# Side-chain replacements in a nanobody designed against a cyanobacterial mobile element protein

The target is a mobile element protein from Cyanophyceae.

Target sequence: MLKKNWKTEELIENWTLIPSELELVNQKREANKIGFVVFLKYFQLMAHFPDYPSEIPEQVIAYISNQLNISPKTYFDYNWQGRSAKAYRVEIRILFNFKIATLEDCSTISDWLIAEIIQGRAKI

Starting nanobody, numbered sequentially along the chain: QVQLVESGGGLVQAGGSLRLSCTASGRTFGIYIMAWFRQAPGKEREFLATVFWITGGTYYMDSVKGRFTISRDKGKNTVYLQMDSLKPEDTAVYYCTARVYGGKPRFYWGQGTQVTVSS

This is the structural model for those sequences.
Amino acid sequence: MLKKNWKTEELIENWTLIPSELELVNQKREANKIGFVVFLKYFQLMAHFPDYPSEIPEQVIAYISNQLNISPKTYFDYNWQGRSAKAYRVEIRILFNFKIATLEDCSTISDWLIAEIIQGRAKI
Amino acid sequence: QVQLVESGGGLVQAGGSLRLSCTASGRTFGIYIMAWFRQAPGKEREFLATVFWITGGTYYMDSVKGRFTISRDKGKNTVYLQMDSLKPEDTAVYYCTARVYGGKPRFYWGQGTQVTVSS
Repeated sequence: MLKKNWKTEELIENWTLIPSELELVNQKREANKIGFVVFLKYFQLMAHFPDYPSEIPEQVIAYISNQLNISPKTYFDYNWQGRSAKAYRVEIRILFNFKIATLEDCSTISDWLIAEIIQGRAKI
Repeated sequence: QVQLVESGGGLVQAGGSLRLSCTASGRTFGIYIMAWFRQAPGKEREFLATVFWITGGTYYMDSVKGRFTISRDKGKNTVYLQMDSLKPEDTAVYYCTARVYGGKPRFYWGQGTQVTVSS
């Protein structure tokens, strides 16, 4: 579950678009931009998509809307069951899998997974 | 590398105004956020305001919203902080920061400028 209250430094760290992400967002229709950002950044943070629009705190939506200079109303009108929302989820999964495949840092990922497994067997 | 230089600090009476400037130099290509933070004696550094460099969007800490205004001049690589209705609790060192993307995010900080608000 996504936490409901964010400190401003956490908003900056987790909900700010880097230039390459902003380029992707700029390709989307304005009506879809905030929804796409929510899917993208939520997935980067949680490794799955949110189930409902209300999972995202209004504070986060305000941060994204201010960053993009567009009305937060576009998010609340966004159809999460529509064709674009389904396509964006597929697009983001592909981007995530492509990053994993091209950024071959298996030692870092493997070391973290091994540590979690050993700690789980020893004591949690 | 990016160098950030703040200016415009000083002594001001309560209710007064100051305008801070921060100019970025060096490898400024790839700046995507510039922001102001402050640190009062004995306190942690706190966020004040940011400008999203490419879009011009802004975001403020609630406690300064309406009193402080962040703006940018992309041609001069300069960010500004207009501070109005200053209070003694605004006394702090004010820091400019920039986020620069060149394959991965990197953060740069200015040296800081002192703002002192007398009662």

All structures and outcomes here express a model's prediction of the interface, and none is a laboratory measurement.

## 1. Positions 30, 54 and 104

Replacing the binder's G with S at position 30, I with N at position 54 and K with G at position 104 is computed to be neutral, so the starting sequence remains the baseline. Positions 30 and 104 make no stable target contact before or after. In CDR2, N54 rests against target L22 as isoleucine does, suggesting that this contact tolerates a polar side chain.

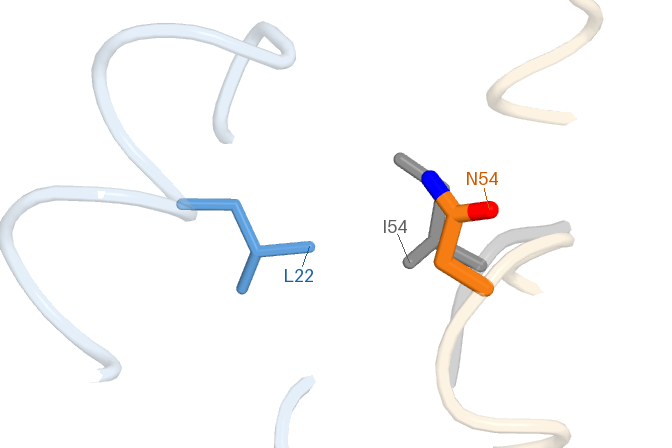
I to N at position 54 beside target L22, with the old binder superimposed on the new pose (old side chain gray, new orange, target residues blue). In every panel, a dashed line is a polar contact in that particular model; the text follows the consensus of the predictions, so the two can differ.

## 2. Positions 52 and 105

F to Y at position 52, with P to T at position 105, is computed to be strongly unfavorable. The baseline's F52 lies against target Y63, N66 and Q67, while its P105 only grazes target I18. The new design cannot be placed reliably. An added hydroxyl may fit poorly at position 52, or losing proline may loosen CDR3.

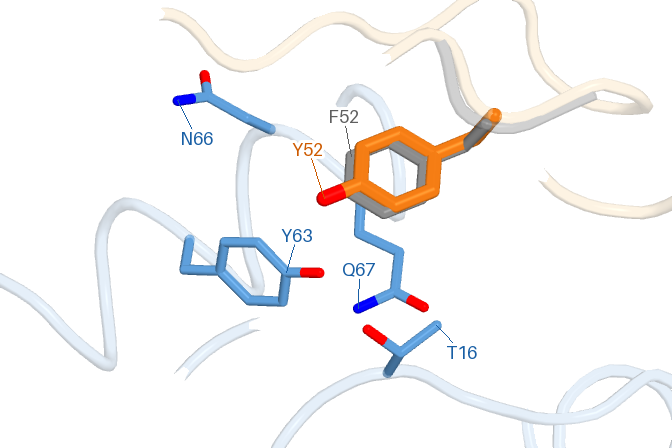
F to Y at position 52, superimposed on the baseline pose, with target T16, Y63, N66 and Q67.

## 3. Positions 52, 55 and 101

This design combines F to M at position 52, T to D at position 55 and Y to Q at position 101, and is computed to be highly unfavorable. Its pose is uncertain. It gives up the F52 ring, the Y101 ring against target I18 and P19, and a threonine that touches target L22 and hydrogen-bonds to the target Q67 backbone. Any of these losses could matter.

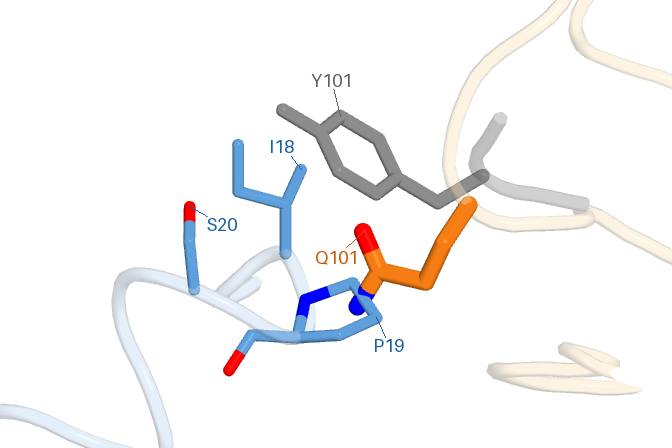
Y to Q at position 101, superimposed on the baseline pose, with target I18, P19 and S20.

## 4. Position 107

On its own, F to T at position 107 is computed to be favorable, and this design becomes the baseline. In CDR3, F107 only brushes target E13, and threonine makes no lasting target contact. No new interaction explains the gain, although a large hydrophobic ring may be poorly suited to the edge of an acidic side chain.

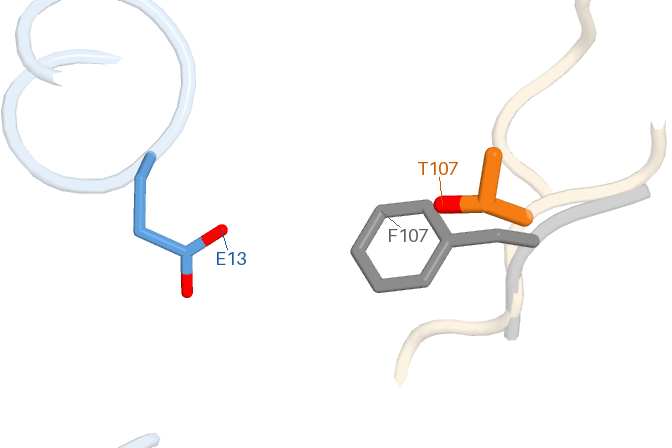
F to T at position 107, with target E13.

## 5. Positions 29, 54 and 102

Together, F to D at position 29, I to N at position 54 and G to D at position 102 are computed to be favorable, and all three carry forward. Positions 29 and 102 lack persistent target contacts in either form, and N54 touches target L22 more lightly than isoleucine does. The contacts neither explain the improvement nor single out one replacement.

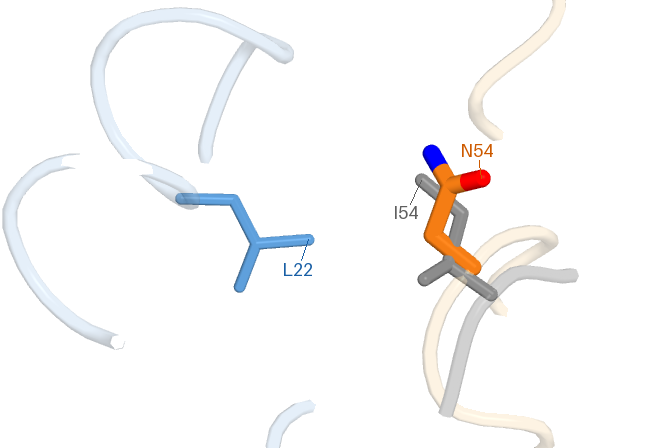
I to N at position 54, with target L22.

## 6. Positions 59, 99 and 103

A design with Y to F at position 59, R to Y at position 99 and G to I at position 103 is computed to be unfavorable. F59 keeps target L11, Y63 and N66 but loses T8, and position 103 stays out of contact. Y99 still meets target I12, but an uncharged ring cannot reproduce arginine's salt bridge to target E13. That loss is a plausible cause, though it is not isolated.

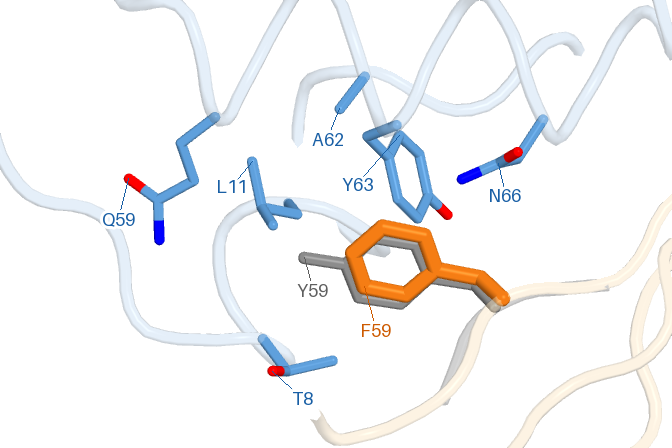
Y to F at position 59, with target T8, L11, Y63 and N66 among the residues drawn.

## 7. Positions 33 and 103

The pairing of I to T at position 33 with G to N at position 103 is computed to be favorable and becomes the baseline. In CDR1, the smaller T33 retains only a light touch on target T16, while N103 makes no stable target contact. Binder Y59 releases target T8 and L11, and framework M61 takes up T8. The nanobody may settle differently, but neither replacement can be credited alone.

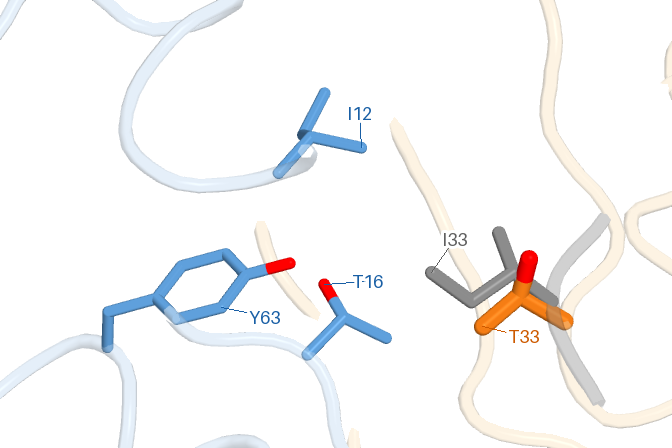
I to T at position 33, with target I12, T16 and Y63.

## 8. Positions 54 and 55

N to I at position 54 and T to V at position 55 are jointly computed to be unfavorable. I54 keeps target L22, and V55 keeps target L22 and L68. Valine resembles threonine in shape but lacks its hydroxyl, so the hydrogen bond to the target Q67 backbone disappears. Binder Y59 regains target L11, while Y101 loses a hydrogen bond to target D105. The missing hydroxyl is a likely contributor, though position 54 may share the cost.

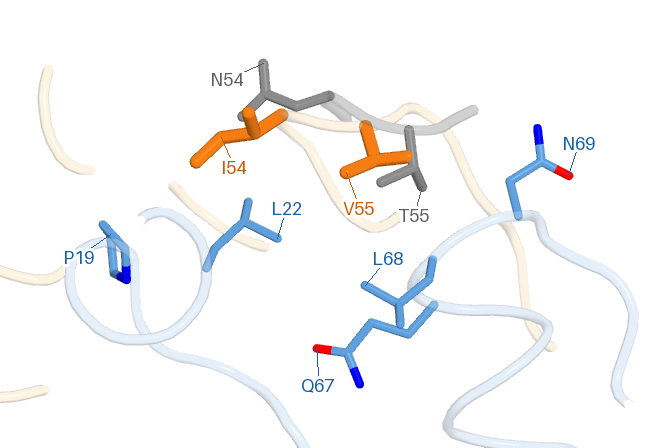
T to V at position 55 and N to I at position 54, with target P19, L22, Q67, L68 and N69.

## 9. Position 32

The single replacement of Y with H at position 32 is computed to be strongly unfavorable. In CDR1, Y32 spreads across target T16, L17, I18 and P19. Histidine hydrogen-bonds to the L17 backbone but preserves only the packing against P19. Binder R99 also loses target I12, and Y101 its bond to target D105. A new hydrogen bond apparently cannot compensate for the larger ring's coverage of this loop.

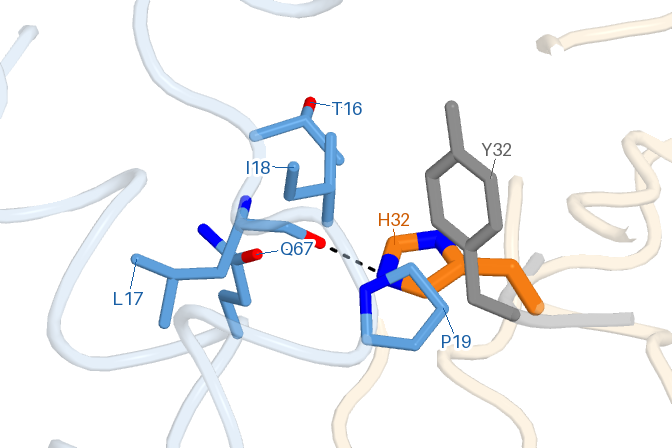
Y to H at position 32, with target T16, L17, I18, P19 and Q67.

## 10. Positions 30, 99 and 101

Combining G to Y at position 30, R to W at position 99 and Y to D at position 101 is computed to be highly unfavorable. No dependable pose emerges. Tyrosine adds bulk where G30 skims target P19, and tryptophan cannot form a salt bridge with target E13. Aspartate removes the ring against target I18 and P19 and may be repelled by target D105. Their separate effects are unknown.

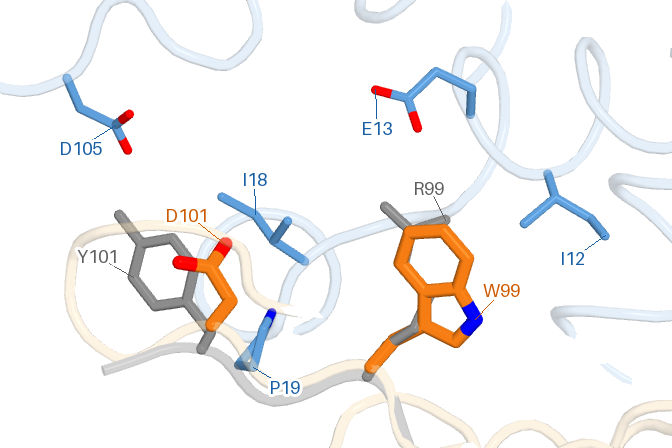
R to W at position 99 and Y to D at position 101, superimposed on the baseline pose, with target I12, E13, I18, P19 and D105.

## 11. Position 57

G to L at position 57 is computed to be strongly unfavorable. In the baseline, this CDR2 glycine passes close to target N66, Q67 and N69 with little contact. With leucine the binding geometry is unresolved. There may be no room for a side chain, or the loop may need backbone angles that glycine adopts most easily.

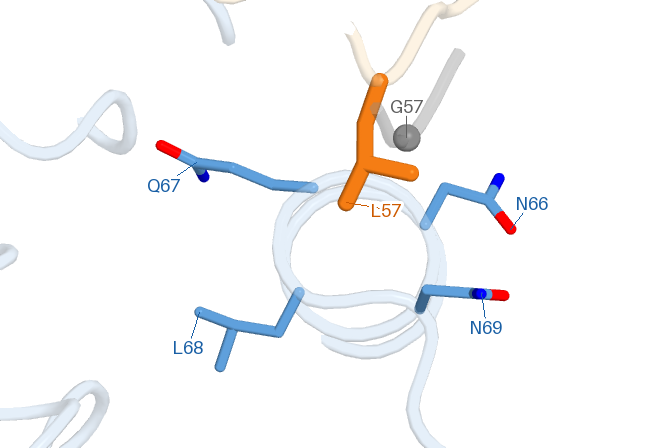
G to L at position 57, with target N66, Q67, L68 and N69.

## 12. Positions 33, 52 and 54

Taken together, T to K at position 33, F to L at position 52 and N to Y at position 54 are computed to be markedly unfavorable. The model finds no convincing arrangement. Larger side chains may crowd target T16 and L22, while leucine lacks the flat face that F52 offers target Y63, N66 and Q67.

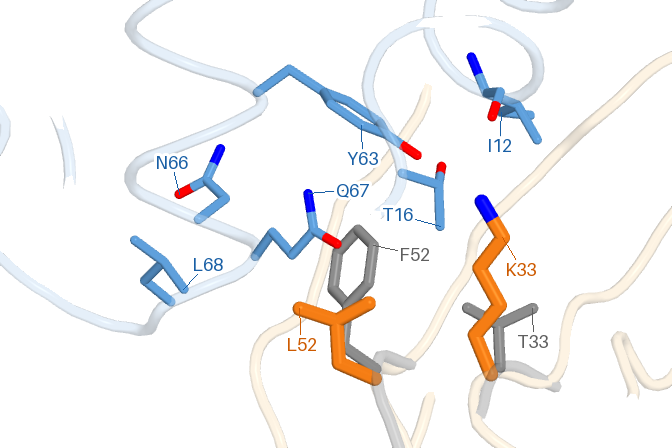
F to L at position 52 and T to K at position 33, superimposed on the baseline pose, with target I12, T16 and Y63 and the N66 to L68 stretch.

## 13. Position 57

Replacing G with S at position 57 is computed to be highly unfavorable. Serine hydrogen-bonds to the target N66 backbone and contacts Q67, and binder F37 gains target E9. However, binder F52 loses target N66 and T55 loses target L22. Read alongside leucine, this suggests that even a small side chain disturbs how CDR2 sits.

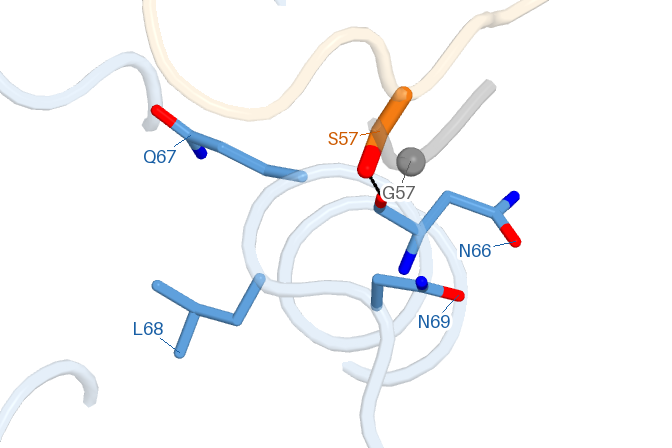
G to S at position 57, with target N66, Q67, L68 and N69.

## 14. Positions 52, 56 and 101

With F to I at position 52, G to V at position 56 and Y to F at position 101, the design is computed to be strongly unfavorable. Its placement is unreliable. Isoleucine removes the F52 ring, valine adds bulk where G56 grazes target N69, and phenylalanine lacks the hydroxyl that Y101 offers target D105. The cause cannot be narrowed further.

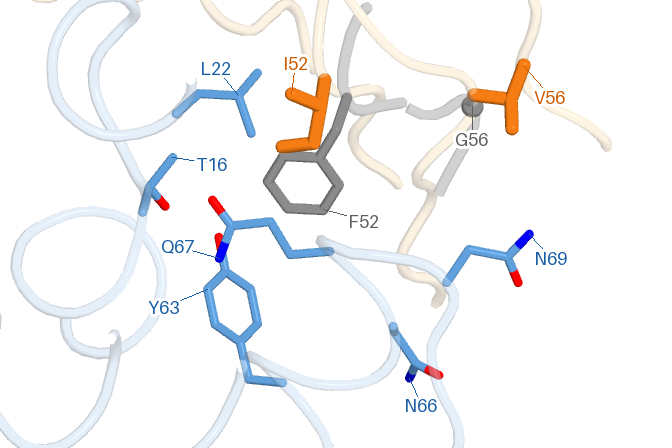
F to I at position 52 and G to V at position 56, with target T16, L22, Y63, N66, Q67 and N69.

## 15. Positions 57 and 59

G to L at position 57, accompanied by Y to I at position 59, is computed to be very unfavorable. The pose is again indeterminate. Isoleucine replaces a ring lying against target Y63 and N66, but leucine at position 57 has a similar outcome alone, so little can be inferred about position 59.

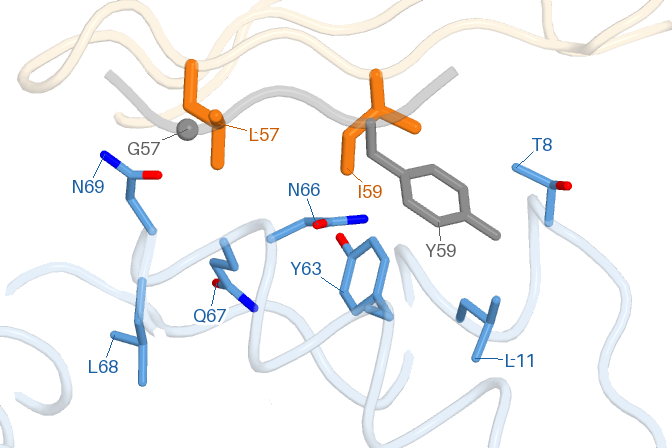
G to L at position 57 and Y to I at position 59, with target T8, L11 and Y63 and the N66 to N69 stretch.

## What the predictions favor

Design 7 is the best overall, computed to be much more favorable than the start and modelled with a confident interface. It carries D29, T33, N54, D102, N103 and T107.

Final sequence: QVQLVESGGGLVQAGGSLRLSCTASGRTDGIYTMAWFRQAPGKEREFLATVFWNTGGTYYMDSVKGRFTISRDKGKNTVYLQMDSLKPEDTAVYYCTARVYDNKPRTYWGQGTQVTVSS

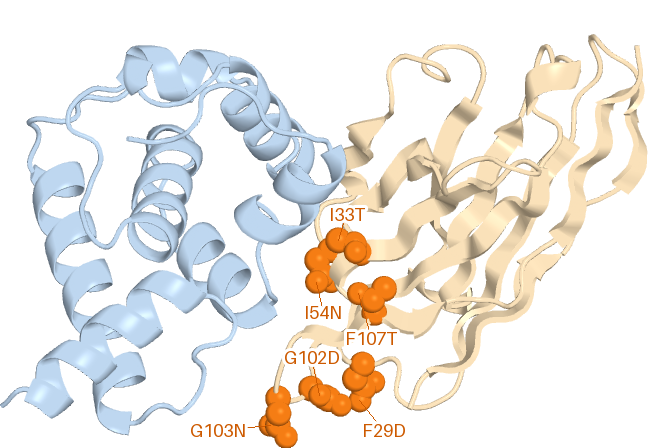
The final complex, with the target pale blue, the binder pale orange and side chains that differ from the start as orange spheres.

The predictions favor aromatic coverage of two target surfaces. Binder Y32 and Y101 cover the T16 to P19 loop, with Y101 also hydrogen-bonding to target D105. Binder F52 and Y59 cover the helix around target Y63 and N66. Only Y32 is tested alone, although every design replacing F52 or Y101 fares much worse.

Polar interactions appear to complement these rings: the hydroxyl of binder T55 meets the target Q67 backbone, and the positive charge of R99 pairs with target E13. Framework F47 and M61, both untested, add packing around target T8 and I12.

At the margins, the predictions favor threonine at binder position 107 and accommodate polar residues at 29, 33, 54, 102 and 103. They argue against adding a side chain at G57 or trading the broad ring of Y32 for histidine, even when the replacement brings a new hydrogen bond.